Q: How does an antibody grip a surface where greasy methionines and aromatic rings lie beside negatively charged glutamates? That is the problem at this site on the ATP-dependent Clp protease adapter protein ClpS from Hyella patelloides.

The target is: MTLGTSIAKKSSTSTIRKPAPRYKVLLHNDDFNSMEYVVETLMKTVSGMTQPQAVNIMMETHNSGVGLVITCALEHAEFYCETLCNHGLTSTIEPDE

The starting Fv is: VH: QVQLVQSGAEVKKPGASVKVSCKASGYTEDMVFGHWVRQAPGQGLEYMGWIIMTYGIPNYAQKFQGRVTMTRDTSISTVYMEVRRLRSDDTAVYYCATGISELSVWGQGTLVTVSS VL: DIVMTQSPSSLSASVGDRVTITCRASQNIRNRLHWYQHEPGKAPKLLIYAANSLQGGVTSRFSGSGSGTDFTLTISTLQPEDFATYYCLQTAGDIKTFGGGTKVDIK

Co-folded model of the target and the binder:
């Protein structure tokens, strides 16, 4: 009978809470929705978004082809993306790394 | 509430230019898009285009492309609309308006008369 | 450009009449349709926005309905101050377009 034992475990109690993974909500340029509609829809969809913020996101999307709407937790990012798409805009999410 | 006040009536000869101003006062931050609309005598309302106040980027209805220039001066909350190479059929009342999804606030109108 | 076909171009009516005015869009514009009252010498006045929402300060005799391509403005009981020209405006495109207008005259 052979017993293999020799695990010396040094206990170090350090608990580090990892923040929840964050996701970017992106808006993609389209030729079908007016600039005013994009601004209005961003303000209705994203809680706390100001008119200047919505205008800047709309202009970034127009000029660069893609704009960053918000970075948030996955469940909120999925909700925002789905809501924007339900209003006829083109939106995706991706990890914020 | 935002209010829009336009420059006074003008009389011009064919071939000249006219520049109409539209000054916002009160809640001037509500003027995000400045819109221009005209009405010739006996005609309906005709949309001309818009300009984004903060970015100064205009968008013109195709009929006016090449003859109309829209600009703005953010320091005085004012948008401008210039029509070049005026013709007699440019005689109209010119309105500025603002609103995000609808044109809810209008200037008083500026009569431009083009006659020889 | 999105074409707005407004009808009728004019109508005659009496005080107390129910008046209906229609606009048809050349493509689906969802609810991006607004109604204006215009009297000569004054700026246009917004009555109804987003197809069916009554603008603040506007009498409830005015109502709007429709979505997509077909829209209606209704004046339930015409009053003397309602004799004017009415326009629809679409804002679905970046370039807005008005209907041709409907002049409402006293019979």
């Amino acid at each position: 009978m052979t017993l293999g034992t020799s695990i010396a475990k040094k206990s170090s109690t350090s608990t580090i809470r990892k923040p929840a993974p964050r996701y970017k909500v992106l808006l993609h340029n389209d030729d079908f929705n007016s600039m005013e509609y994009v601004v209005e829809t961003l303000m209705k969809t994203v809680s706390g978004m100001t008119q200047p913020q919505a205008v800047n996101i709309m202009m970034e999307t127009h000029n660069s082809g893609v704009g960053l709407v918000i970075t948030c937790a996955l469940e909120h990012a999925e909700f925002y993306c789905e809501t924007l798409c339900n209003h006829g805009l083109t939106s995706t999410i991706e990890p914020d790394e | 509430q935002v209010q829009l006040v336009q420059s006074g009536a003008e009389v011009k000869k064919p071939g000249a230019s006219v520049k109409v101003s539209c000054k916002a006062s009160g809640y001037t931050e509500d003027m995000v898009f400045g819109h221009w609309v005209r009405q010739a005598p006996g005609q309906g309302l005709e949309y001309m285009g818009w300009i984004i106040m903060t970015y100064g980027i205009p968008n013109y209805a195709q009929k006016f492309q090449g003859r109309v220039t829209m600009t703005r001066d953010t320091s005085i909350s004012t948008v401008y609309m210039e029509v070049r190479r005026l013709r007699s059929d440019d005689t109209a009342v010119y309105y500025c308006a603002t609103g995000i999804s609808e044109l809810s606030v209008w200037g008083q109108g500026t009569l431009v008369t083009v006659s020889s | 450009d999105i074409v707005m076909t407004q009808s009728p171009s004019s109508l005659s009516a009496s005080v107390g009449d129910r008046v209906t005015i229609t606009c048809r869009a050349s493509q689906n514009i969802r609810n991006r349709l607004h109604w204006y009252q215009h009297e000569p010498g004054k700026a246009p006045k917004l009555l109804i926005y987003a197809a069916n929402s009554l603008q603040g300060g506007v009498t409830s005799r005015f109502s709007g309905s429709g979505s997509g391509t077909d829209f209606t403005l209704t004046i339930s009981t015409l009053q003397p101050e309602d004799f004017a020209t009415y326009y629809c405006l679409q804002t679905a495109g970046d370039i807005k377009t008005f209907g041709g207008g409907t002049k409402v005259d006293i019979k």

A: Initially, heavy chain (HC) Phe33 and Trp50 cover target Met35, while light chain (LC) Lys96 and Arg32 form salt bridges with target Glu36 and Glu40, respectively. Numbering is sequential along each chain. All structures and binding effects here are predictions, not laboratory measurements.

Q: What comes of glutamate in place of LC Arg32?

A: Computed binding goes down. Contact with target Tyr37 survives, but the salt bridge to target Glu40 becomes a pairing of negative charges, which probably repel. The start remains the incumbent, the design each candidate builds on.

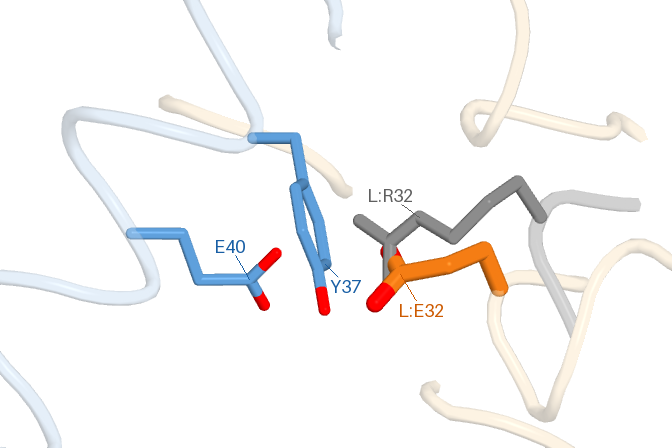
Glutamate (orange) in place of LC Arg32 (gray), with target Tyr37 and Glu40 (blue). Each close-up shows one of several predicted models, with close polar atoms joined by dashes; the text follows the consensus of the predictions, so the two can differ.

Q: And threonine in place of HC Glu29, with serine in place of LC Gly93?

A: Predicted binding is essentially unchanged, so neither is kept. The threonine gives up a faint contact with target Gln51, and the serine only grazes target Ser34 and Glu36.

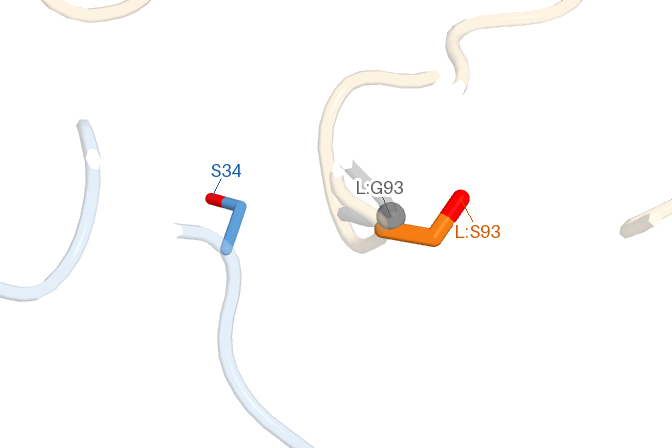
Serine in place of LC Gly93, with target Ser34.

Q: Proline in place of HC Thr54?

A: Computed binding holds level. A marginal contact with target Val55 disappears, while HC His35 gains a hydrogen bond to target Glu36. The incumbent stays.

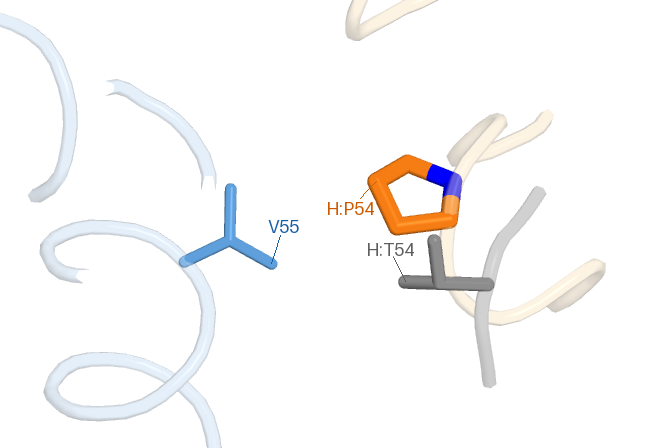
Proline in place of HC Thr54, with target Val55.

Q: What about proline in place of HC Phe33?

A: A large predicted loss. The phenyl ring lies against target Met35 and Glu36, and the candidate has no reliable bound arrangement. Proline probably removes that cover and may distort the loop.

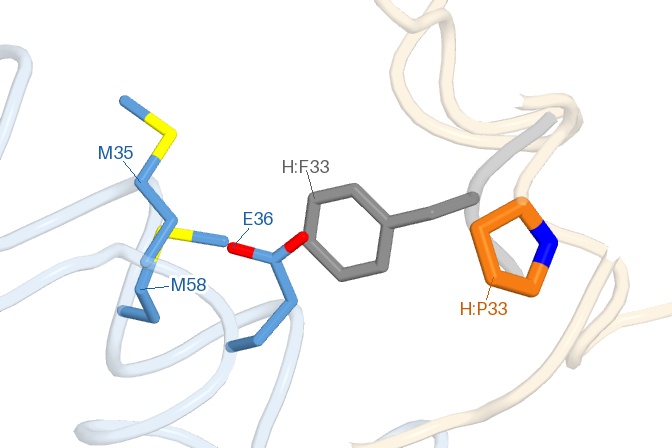
Proline in place of HC Phe33, overlaid on the incumbent's pose, with target Met35, Glu36 and Met58.

Q: Glutamine in place of HC Phe33, with aspartate in place of HC Glu29?

A: Predicted binding is sharply reduced, again without a trustworthy structure. Since HC Glu29 only brushes target Gln51, the missing ring is the likelier cause.

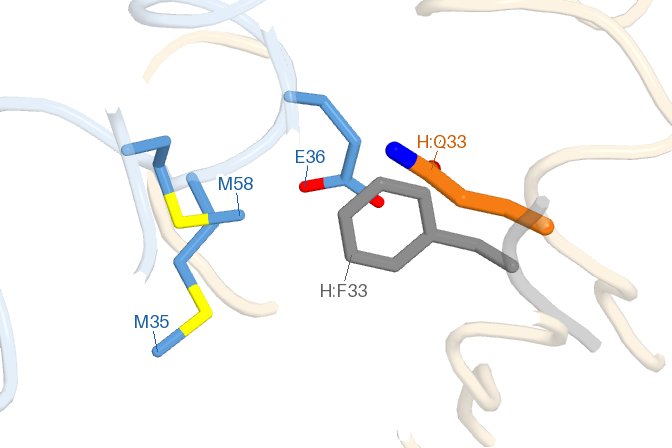
Glutamine in place of HC Phe33, with target Met35, Glu36 and Met58.

Q: Tyrosine in place of HC Phe33, with glycine in place of HC Ser101?

A: This pair is expected to hurt. The ring keeps target Glu36 but loses Met35, perhaps because a hydroxyl suits that greasy spot poorly. The glycine, which skims target Glu36 where serine skimmed Glu40, could also contribute.

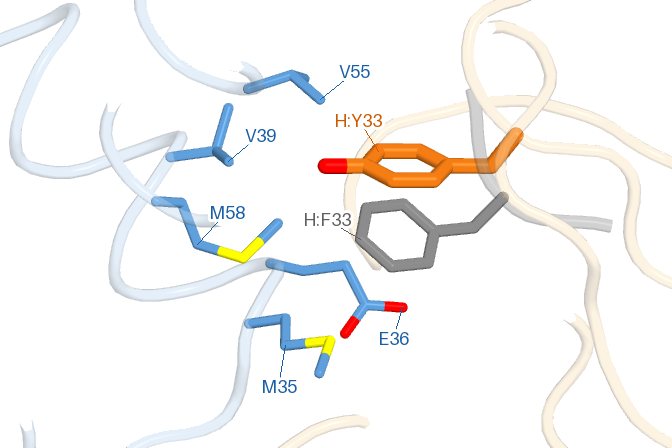
Tyrosine in place of HC Phe33, with target Met35, Glu36 and Val39.

Q: Tyrosine in place of HC Ser101?

A: Computed binding goes down. The larger side chain presses against target Glu40, but HC Ile100 loses target Gln51, and LC Arg30 loses target Asn33 and Tyr37. HC Glu102 also nears the like-charged target Glu40. Despite some new contacts, the bulk seems to unsettle the interface.

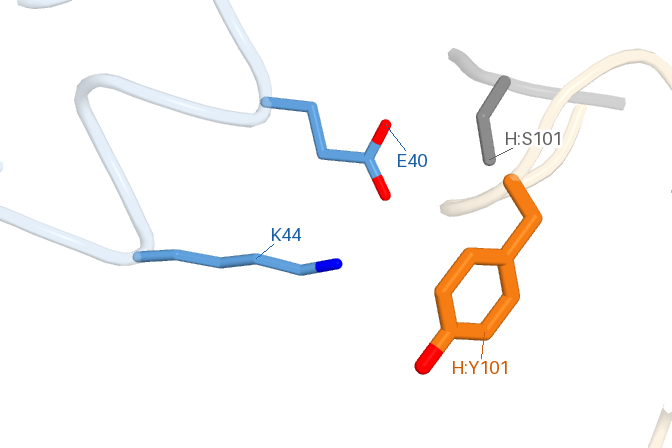
Tyrosine in place of HC Ser101, with target Glu40 and Lys44.

Q: Methionine in place of HC Ile57, with tyrosine in place of LC Ala92?

A: Predicted binding stays about the same. Methionine settles against target Met35 and Met59, and tyrosine against target Phe32. Contacts lost by LC Arg30 and Asp94 may offset this, and the start is still the incumbent.

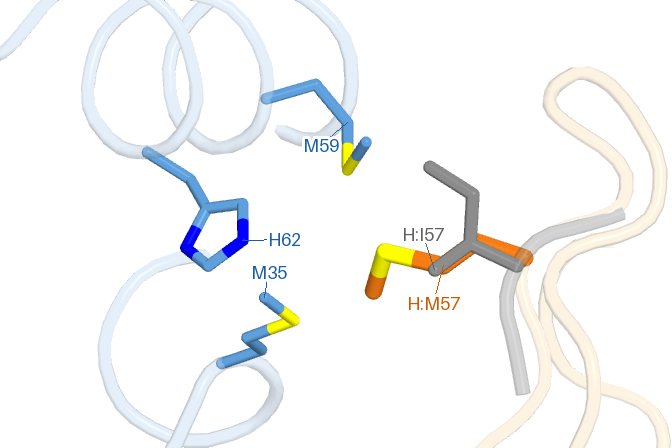
Methionine in place of HC Ile57, with target Met35, Met59 and His62.

Q: How about threonine in place of HC Glu29, glycine in place of HC Ser101 and tyrosine in place of LC Lys96?

A: A predicted gain, and all three carry forward. Target Glu36 trades its lysine salt bridge for hydrogen bonds from the tyrosine and HC His35, and no longer sits near the negative LC Asp94. HC Ile57 also meets target Met59. The new setting of the glutamate is a plausible cause, though no edit is isolated.

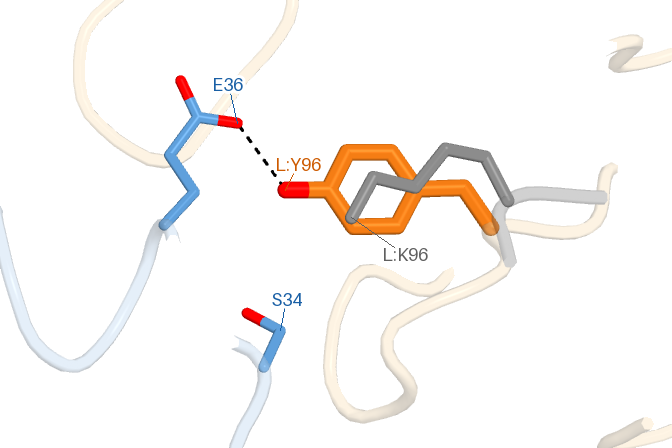
Tyrosine in place of LC Lys96, with target Ser34 and Glu36.

Q: Glutamate in place of HC Gly101, lysine in place of LC Arg32 and isoleucine in place of LC Asp94?

A: These are predicted to destabilize the complex severely, leaving no dependable structure to inspect. Glutamate would bring negative charge toward target Glu36 and Glu40, and isoleucine's side chain cannot reproduce aspartate's hydrogen bond to the target Met35 backbone. Any of the three could contribute.

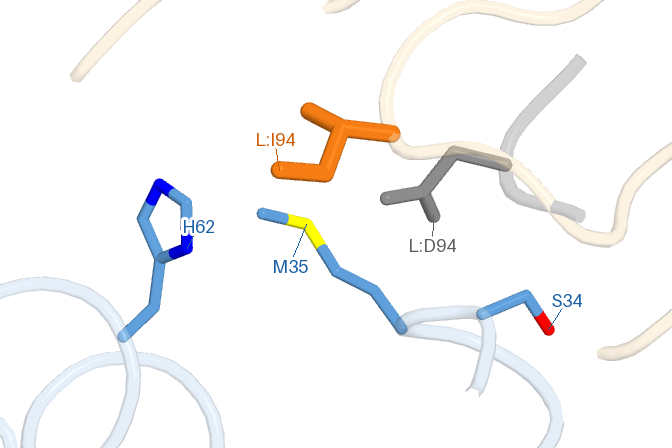
Isoleucine in place of LC Asp94, with target Ser34, Met35 and His62.

Q: Asparagine in place of LC Asp94?

A: Computed binding hardly moves, so aspartate stays. Asparagine preserves both the contact with target Ser34 and the bond to the target Met35 backbone, suggesting that the charge is dispensable.

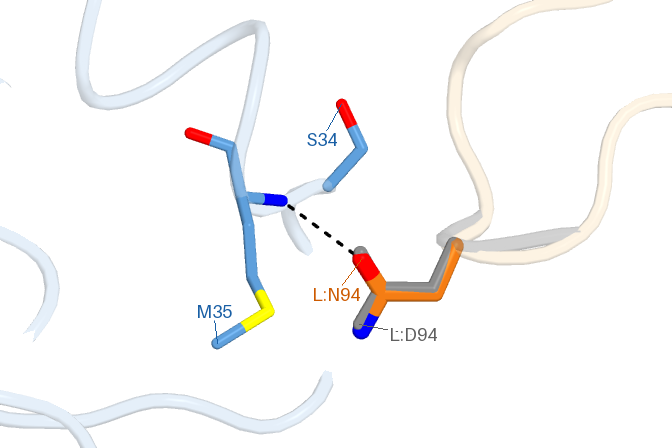
Asparagine in place of LC Asp94, with target Ser34 and Met35.

Q: Tyrosines in place of both HC Ile57 and HC Gly101?

A: Predicted binding is reduced. The first adds contact with target Met35 and a hydrogen bond to target His62, and the second leans on target Tyr37 and Glu40. These added contacts do not explain the loss, though tyrosine at HC 101 also fares poorly alone.

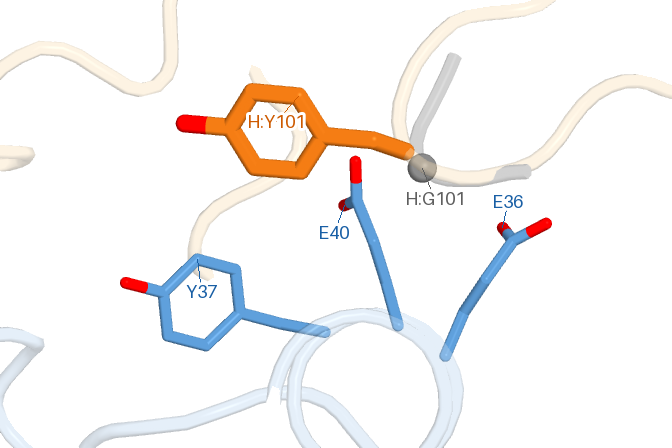
Tyrosine in place of HC Gly101, with target Glu36, Tyr37 and Glu40.

Q: Serine in place of HC Thr54, with leucine in place of HC Ile100?

A: Computed binding goes up, making this the incumbent. Leucine keeps target Glu40 and adds Val39, and both it and HC Gly101 gain backbone hydrogen bonds to target Glu36, although HC Ile57 loses target Met59. Serine, like threonine, scarcely reaches target Val55, so leucine is the likelier, but unproven, contributor.

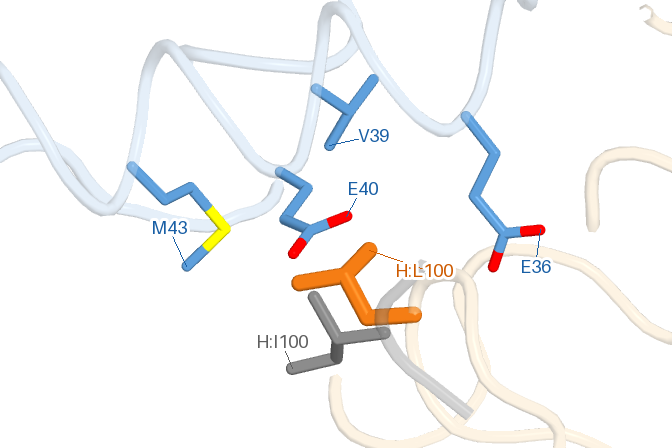
Leucine in place of HC Ile100, with target Glu36, Val39, Glu40 and Met43.

Q: What does serine in place of LC Gly93 do on its own here?

A: It is predicted to stabilize the complex and is kept. Where glycine only grazes target Ser34, serine rests against target Phe32 and hydrogen bonds to its backbone. LC Ile2 and Ala92 close on that residue too, and the LC Thr91 backbone bonds to target Ser34. Its earlier neutral showing suggests that the benefit depends on the surrounding edits.

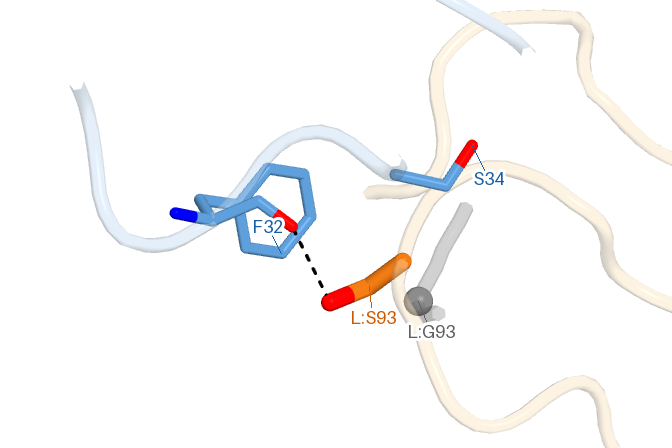
Serine in place of LC Gly93, with target Phe32 and Ser34.

Q: Phenylalanine in place of HC Tyr55, proline in place of LC Arg32 and histidine in place of LC Tyr96?

A: Computed binding goes down steeply. Phenylalanine loses the hydrogen bond to target Asn56, and proline the salt bridge to target Glu40. Histidine still bonds to target Glu36 but leaves Ser34, and the hold on target Phe32 loosens. The blame cannot be apportioned.

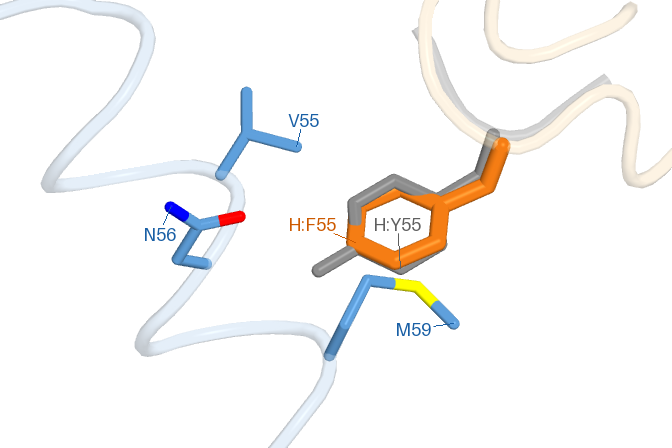
Phenylalanine in place of HC Tyr55, with target Val55, Asn56 and Met59.

Q: Phenylalanine in place of LC Gln27?

A: Predicted binding is effectively unchanged. The ring meets target Phe32 more fully than glutamine does, but that apparently adds little, and the incumbent stands.

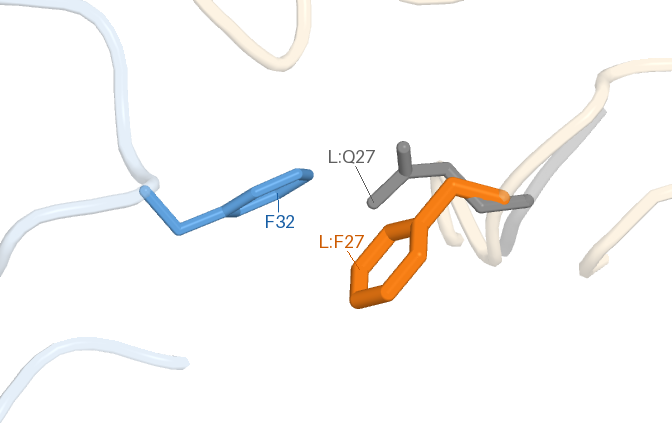
Phenylalanine in place of LC Gln27, with target Phe32.

Q: Asparagine in place of HC Asp30?

A: It is expected neither to help nor to hurt, and is dropped. Both side chains sit at the fringe, just reaching target Gln51.

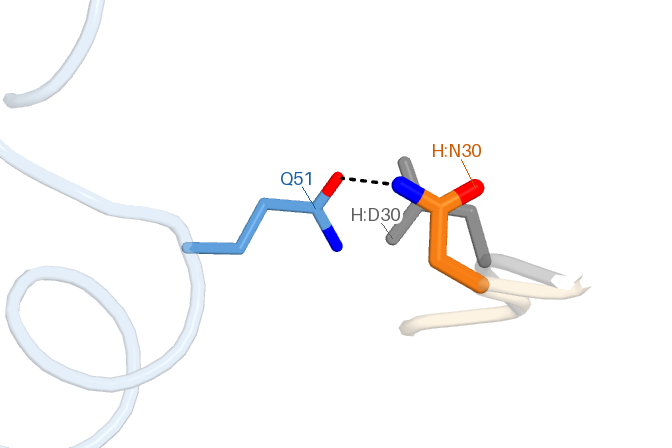
Asparagine in place of HC Asp30, with target Gln51.

Q: Leucine in place of HC Ile52?

A: Computed binding is about level, so isoleucine stays. Glancing contacts with target Val55 and Met59 become firmer, while LC Tyr96 loses target Ser34, possibly an even trade.

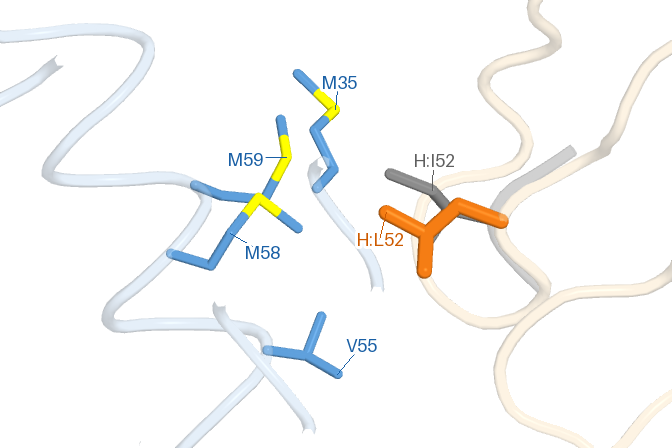
Leucine in place of HC Ile52, with target Met35, Val55, Met58 and Met59.

Q: Which candidate is best overall?

A: The one carrying HC Thr29, Ser54, Leu100 and Gly101 with LC Ser93 and Tyr96. Its predicted binding is greatly improved over the start, and its interface is confidently modelled.

Its sequence is: VH: QVQLVQSGAEVKKPGASVKVSCKASGYTTDMVFGHWVRQAPGQGLEYMGWIIMSYGIPNYAQKFQGRVTMTRDTSISTVYMEVRRLRSDDTAVYYCATGLGELSVWGQGTLVTVSS VL: DIVMTQSPSSLSASVGDRVTITCRASQNIRNRLHWYQHEPGKAPKLLIYAANSLQGGVTSRFSGSGSGTDFTLTISTLQPEDFATYYCLQTASDIYTFGGGTKVDIK

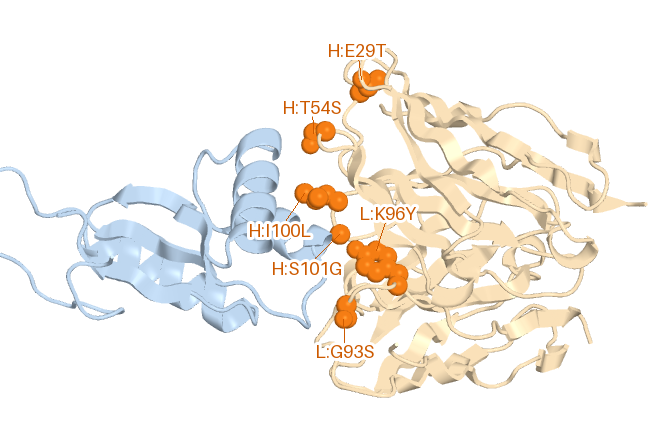
The whole complex, with the target pale blue, the binder pale orange and side chains that differ from the start as orange spheres.

Q: What does this target want from a binder?

A: The predictions favor aromatic cover for target Met35 from HC Phe33 and Trp50, with HC Tyr55 lying on target Val55 and Met59 while bonding to Asn56. HC Leu100 supplies aliphatic contact with target Val39. Target Glu36 is well served by hydrogen bonds from HC His35 and LC Tyr96, and target Glu40 by the positive LC Arg32. Small polar side chains, serine at LC 93 and aspartate or asparagine at LC 94, engage the target backbone at Phe32 and Met35.

They disfavor replacing HC Phe33, putting an acid at LC 32 or adding bulk at HC 101, and extra packing alone does not reliably improve computed binding.